Scientist: The target is a YwqK family toxin-antitoxin system antitoxin from Pseudomonadota.

Target sequence: MNKYLKLSLILFLIYSCSTNEVKEPVDCVNMVYKEGMAYFEDQVFSGSCIVYTGDKKMNQLLSFKRGAPSGVHEGYYYPGEELEFRGNRKRGEIHGDYQRYHLNGEVHMSGKLKKGFRVGLWSIYDNKGKLLEERKYFNGKIIDSTTYINE

Starting minibinder: MYENEEIQLFLKLLLAFVKNKKPSEKEIKKLPKEIRKEYKKYVKKIKKISKDPEEIENFIRQLIEIVKNGNKVTFLVVMLRLDFFLIEFF

Here is the predicted structure of the unmutated complex.
Amino acid sequence: MNKYLKLSLILFLIYSCSTNEVKEPVDCVNMVYKEGMAYFEDQVFSGSCIVYTGDKKMNQLLSFKRGAPSGVHEGYYYPGEELEFRGNRKRGEIHGDYQRYHLNGEVHMSGKLKKGFRVGLWSIYDNKGKLLEERKYFNGKIIDSTTYINE
Amino acid sequence: MYENEEIQLFLKLLLAFVKNKKPSEKEIKKLPKEIRKEYKKYVKKIKKISKDPEEIENFIRQLIEIVKNGNKVTFLVVMLRLDFFLIEFF
Repeated sequence: MNKYLKLSLILFLIYSCSTNEVKEPVDCVNMVYKEGMAYFEDQVFSGSCIVYTGDKKMNQLLSFKRGAPSGVHEGYYYPGEELEFRGNRKRGEIHGDYQRYHLNGEVHMSGKLKKGFRVGLWSIYDNKGKLLEERKYFNGKIIDSTTYINE
Repeated sequence: MYENEEIQLFLKLLLAFVKNKKPSEKEIKKLPKEIRKEYKKYVKKIKKISKDPEEIENFIRQLIEIVKNGNKVTFLVVMLRLDFFLIEFF
């Protein structure tokens, strides 16, 4: 296979995968969950779905790759639908960037997780955007912290 | 697959625990075996939280309302949501 044909096949696969995975979110109620895997219309699901409350307000956005919870997971305050948190999953587990927001939209807490444990630097803010605390985590345990005493 | 009533019972028992109204073993045994295992895991996690239990209580109440008034949900969806909420307290 020459390099141009190989490159073209790689680009085709990337496009096809992206196209097949780029869908409007579905209602999570329309998915079937078996053994921790999501199916939609009898096929293993890749994409996102929305969890609605009974009054049809958006409560969560869930993402799946090949049936496993993977990618962005968002939650929303009820009943106003303000973004409460945005996190990420990898192969079912909480992993990657995480932000939690105050009801007014200011960042409350941000950091990273690995396999469900907090890692690295985490920052905590008040509802006016003022940094209150920085924590350093190793495998879910605080190993250093700084509290900012400016009121 | 679990029905919303069983998921609501799970959340109501968890709420009772957070409110220091420890559910009896008889009440806990009304949960299906697999949900009962998860209940005990979440109880252990909540016991380690030193922060204001009122915020946890309010979240569980909201989740109960969503399950009670929402479209059909699965226990997996409830667990995924609860997991994210609880990491804020560790």

Colleague: Every structure and outcome here is computed, and none is measured.

Scientist: Imagine the starting binder with p.Glu55Asp, p.Glu88Asp and p.Phe90Tyr. How does its affinity compare?

Colleague: Predicted affinity is comparable, so the start remains the incumbent. In the binder's fifth helix, Asp88 keeps glutamate's salt bridge to target Arg100 and hydrogen bond to Tyr98. Terminal residue 90 still bonds to target Arg118 through its backbone, and 55 makes no lasting contact.

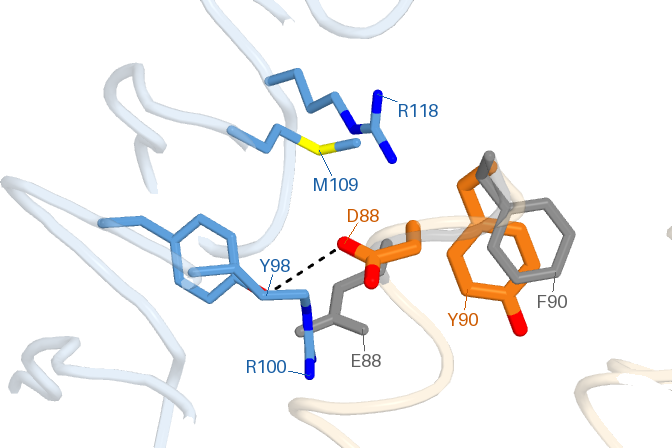
Mutations p.Glu88Asp and p.Phe90Tyr, old side chains gray and new orange, with target Tyr98, Arg100 and Arg118 in blue. In every panel, a dashed line is a polar contact in that particular model; only those that persist from model to model count as bonds in the text.

Scientist: Is p.Glu88Trp with p.Phe90Tyr bad news for binding?

Colleague: Neither good nor bad, as modelled. Trp88 trades the salt bridge for packing on target Met109, suggesting that charge is dispensable here.

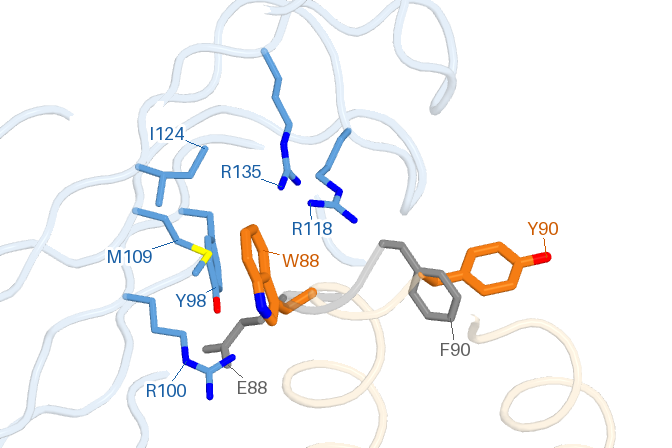
Mutations p.Glu88Trp and p.Phe90Tyr near target Arg100, Met109 and Arg118.

Scientist: Evaluate p.Lys51Phe with p.Ile66Gln.

Colleague: No discernible effect is predicted. Removing the binder's loop lysine ends a like-charge encounter with target Arg135, while Ile66, in helix four, only grazes target Asn59. Neither replacement holds a contact.

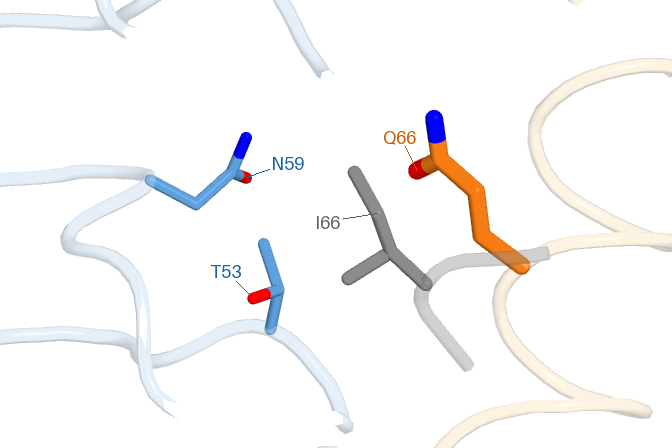
Mutation p.Ile66Gln near target Thr53 and Asn59.

Scientist: Suppose the incumbent carries p.Leu80Glu and p.Arg81Thr. What happens?

Colleague: Predicted affinity is lower. In helix five, Leu80 rests on target Pro69 and Arg89, while Arg81 lies against target Gln60 and Phe85 and pairs with Glu84. The mutant has no reliable placement, plausibly because both greasy packing and a salt bridge are sacrificed.

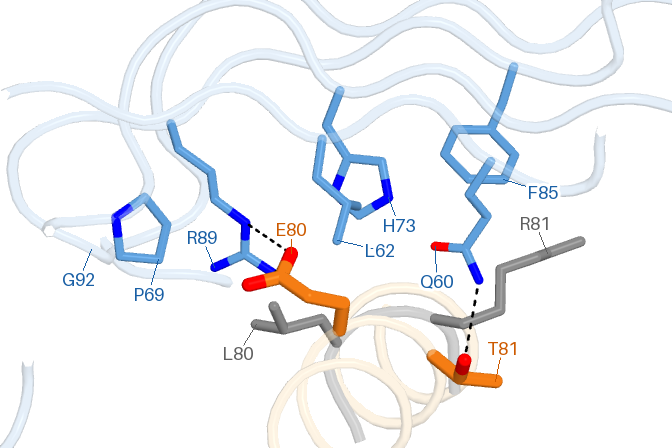
Mutations p.Leu80Glu and p.Arg81Thr near target Gln60, Pro69, Phe85 and Arg89.

Scientist: Do p.Arg81Leu and p.Phe90Glu hurt?

Colleague: Yes, binding is predicted to weaken, and the docking becomes uncertain. Leucine cannot pair with target Glu84, though the new terminal acid may share the blame.

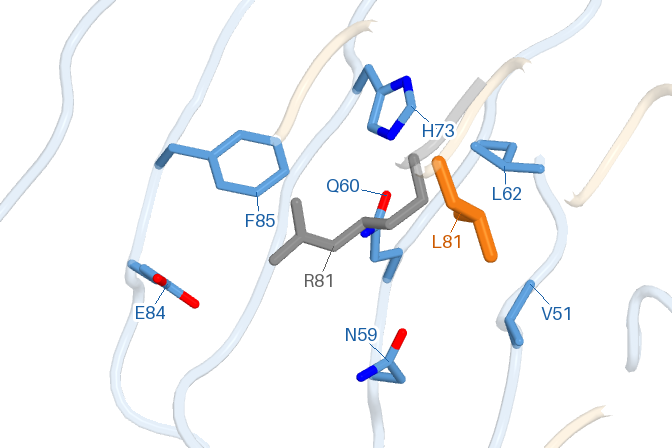
Mutation p.Arg81Leu near target Gln60, Glu84 and Phe85.

Scientist: Assess p.Glu55Thr with p.Ile87His.

Colleague: Computed affinity is essentially unchanged. In helix five, His87 covers target Ile94, Tyr98 and Leu113 as isoleucine does, although the backbone bonds from binder 87 and 90 to target Arg118 disappear. Thr55 stays unengaged.

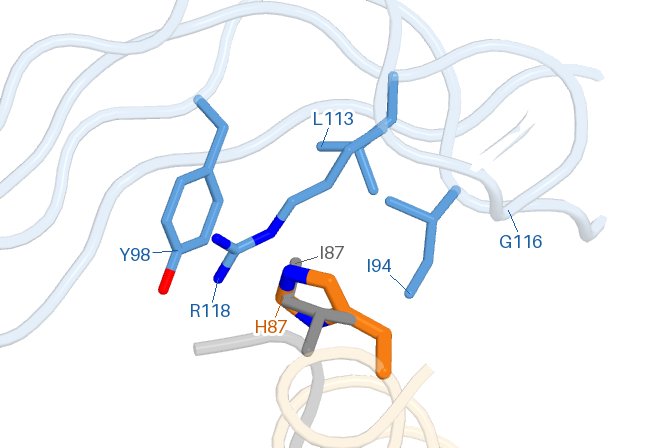
Mutation p.Ile87His near target Ile94, Tyr98 and Leu113.

Scientist: How would a version with p.Leu80Ile and p.Phe84Pro compare?

Colleague: Its expected affinity is lower, with no dependable pose. Binder Phe84 nestles among target His73, Phe85, Gly87, Arg89, Ile94 and Tyr98. Proline probably underfills that pocket and distorts the helix, though isoleucine's branching may also matter.

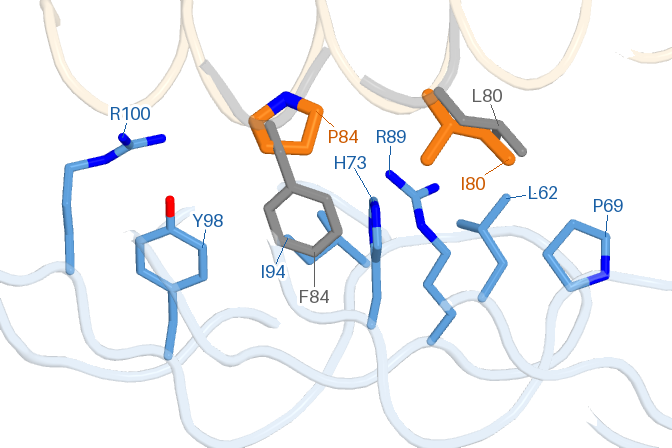
Mutations p.Leu80Ile and p.Phe84Pro near target Pro69, His73, Ile94 and Tyr98.

Scientist: Are p.Asn71Arg, p.Leu80Val and p.Arg81Thr bad news?

Colleague: Yes, predicted binding is far weaker, and the binder's position is unresolved. Its loop residue Asn71 merely brushes target Tyr52, so I suspect the shortened side chains at 80 and 81, which also suit helices poorly.

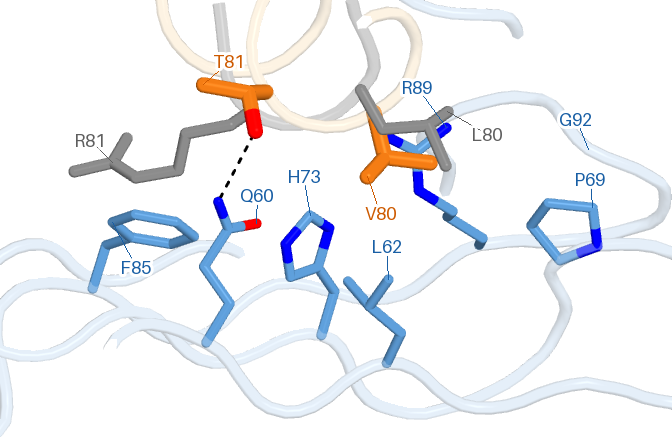
Mutations p.Leu80Val and p.Arg81Thr near target Gln60, Pro69, Phe85 and Arg89.

Scientist: What is the effect of p.Leu76Gln, p.Arg81Phe and p.Phe90Leu?

Colleague: Predicted affinity falls sharply, leaving no trustworthy arrangement. Glutamine puts a polar group where Leu76, in helix five, meets target Tyr33, and phenylalanine cannot replace Arg81's charge. Either could contribute.

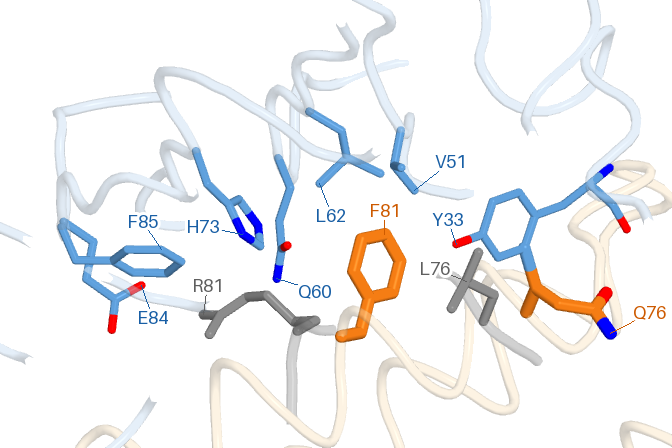
Mutations p.Leu76Gln and p.Arg81Phe near target Tyr33, Glu84 and Phe85.

Scientist: Picture the incumbent with p.Asn71Trp, p.Leu80Glu and p.Asp83Leu. Where does it stand?

Colleague: Lower in modelled affinity, again without a convincing pose. Binder Asp83, in helix five, only skims target Arg89 and Ile94. Arg81 is intact, so losing Leu80's packing is a plausible cause, though not an isolated one.

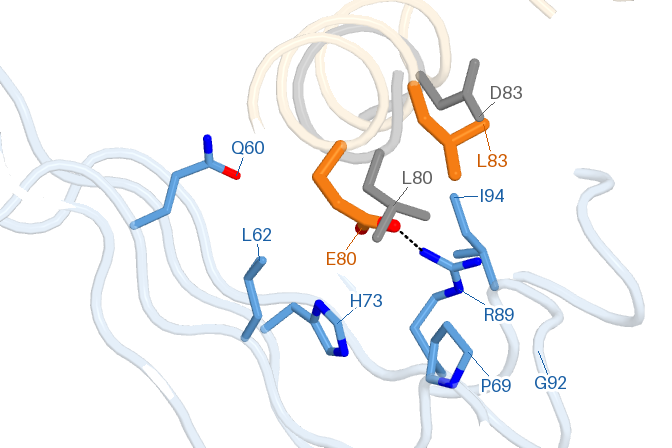
Mutations p.Leu80Glu and p.Asp83Leu near target Pro69, Arg89 and Ile94.

Scientist: Is p.Phe59Tyr with p.Glu88Gln harmful?

Colleague: No, predicted binding is far stronger, and this becomes the incumbent. In helix four, Phe59 has no stable contact, whereas tyrosine, with its hydroxyl, hydrogen-bonds to target Glu84 and packs against it. Gln88 gives up the Arg100 salt bridge, but leans on target Met109 and removes a negative charge near that same Glu84. Binder Arg81 also gains hydrogen bonds to target Asn59 and the Tyr76 backbone. The two mutations share the credit.

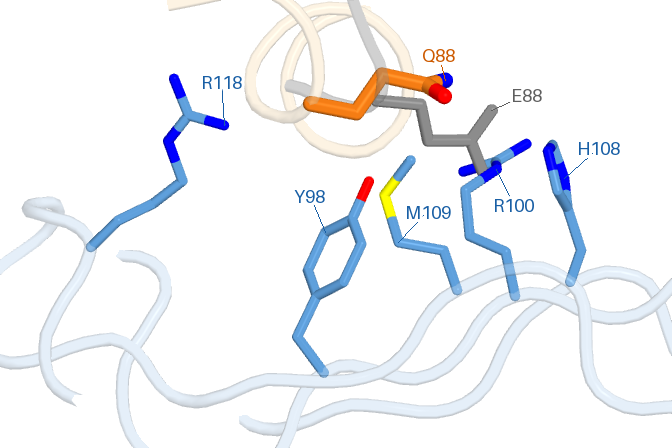
Mutation p.Glu88Gln near target Tyr98, Arg100 and Met109.

Scientist: Evaluate p.Asp83Asn, p.Phe85Met and p.Phe90Ala on that new incumbent.

Colleague: Predicted affinity drops steeply, although Asn83 gains a hydrogen bond to target Arg89. Met85 loses phenylalanine's light touch on target Tyr98 and Arg100, and Ala90 loses the backbone bond to Arg118. Elsewhere, binder Ile66 leaves target Tyr78 and binder Val77 leaves Leu62. With gains alongside losses, the contacts hardly explain so large a fall.

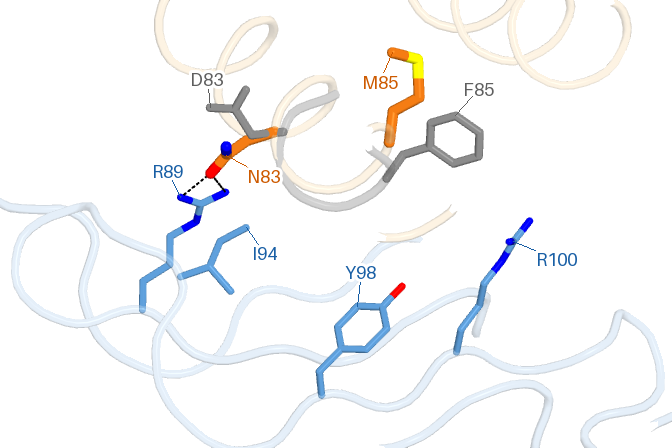
Mutations p.Asp83Asn and p.Phe85Met near target Arg89, Ile94, Tyr98 and Arg100.

Scientist: Imagine instead p.Glu65His, p.Leu76Met and p.Phe89Arg. How does that compare?

Colleague: Expected affinity is much lower. Met76 preserves leucine's packing on target Tyr33 and Phe64, and binder 89 still just grazes target Arg118. But helix four lets go: His65 lacks glutamate's contact with target Tyr78, Ile66 loses it too, and Tyr59 parts from target Glu84. That release may explain the decline.

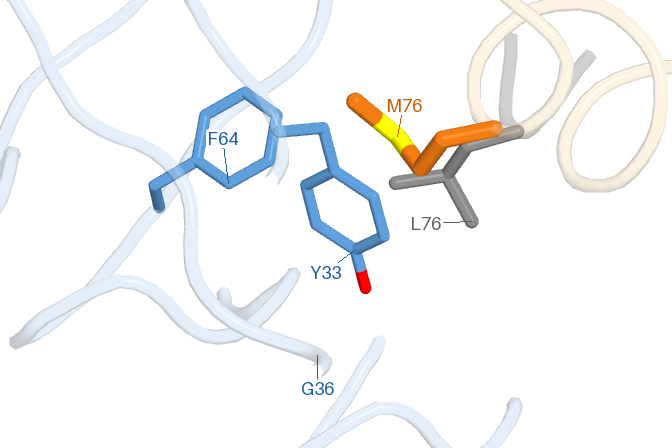
Mutation p.Leu76Met near target Tyr33 and Phe64.

Scientist: Do p.Gln62Thr, p.Leu76Met and p.Val77Ala spell trouble?

Colleague: No, binding is predicted to improve, giving a new incumbent. Flexible Met76 now reaches target Met31 as well as Tyr33 and Phe64. Ala77 keeps valine's contact with target Val51, drops Leu62 and gains a backbone hydrogen bond to Gln60, perhaps letting the helix settle closer. This comes despite Thr62, in helix four, losing glutamine's bond to the target's Tyr78 backbone.

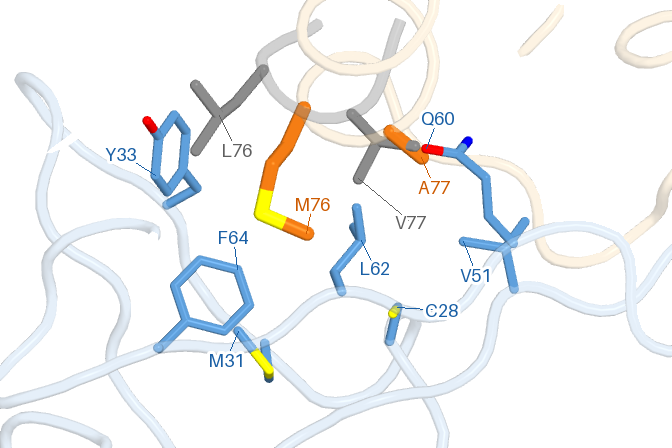
Mutations p.Leu76Met and p.Val77Ala near target Met31, Tyr33, Val51, Gln60 and Phe64.

Scientist: Assess p.Phe84Met with p.Ile87Ala.

Colleague: Computed affinity increases, and both are carried forward. Met84 keeps the ring's pocket contacts and adds target Arg89. Ala87 retains target Ile94 but relinquishes Tyr98 and Leu113, while binder Phe89 and Phe90 gain backbone bonds to target Arg118. Slimmer side chains may help the binder's tail seat itself.

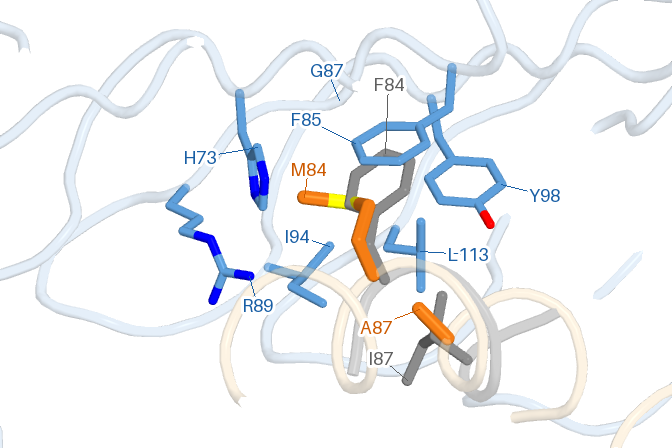
Mutations p.Phe84Met and p.Ile87Ala near target His73, Arg89, Ile94 and Tyr98.

Scientist: Which design is best overall?

Colleague: This latest incumbent, predicted to bind far better than the start: MYENEEIQLFLKLLLAFVKNKKPSEKEIKKLPKEIRKEYKKYVKKIKKISKDPEEIENYIRTLIEIVKNGNKVTFMAVMLRLDMFLAQFF

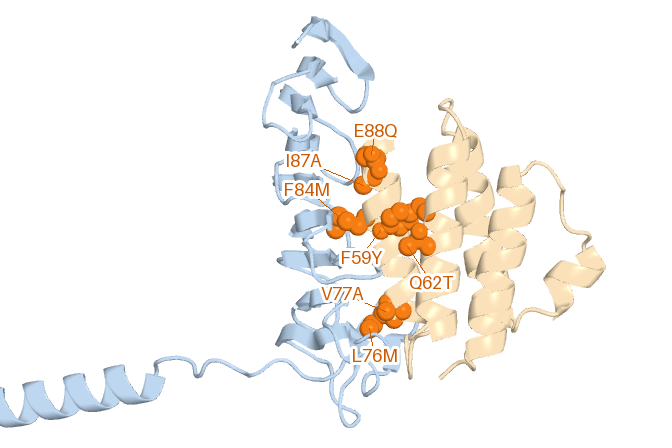
The final complex, with the target pale blue, the binder pale orange and side chains differing from the start as orange spheres.

Scientist: So what does this target want from a binder?

Colleague: The predictions favor a helix laid across its strands, with methionine at binder 76 against target Tyr33 and Phe64, leucine at 80 on Pro69 and Arg89, and a sizeable hydrophobic side chain such as methionine at 84, between His73 and Tyr98. Binder Arg81 and Tyr59 supply charge and hydrogen bonding for target Glu84. Small alanines suit 77 and 87, neutral glutamine suits 88, and the tail holds target Arg118 through its backbone.

They disfavor replacing Leu80 or Arg81, putting proline at 84, and loosening helix four from target Tyr78 and Glu84. Every round combines mutations, so these individual preferences remain inferences.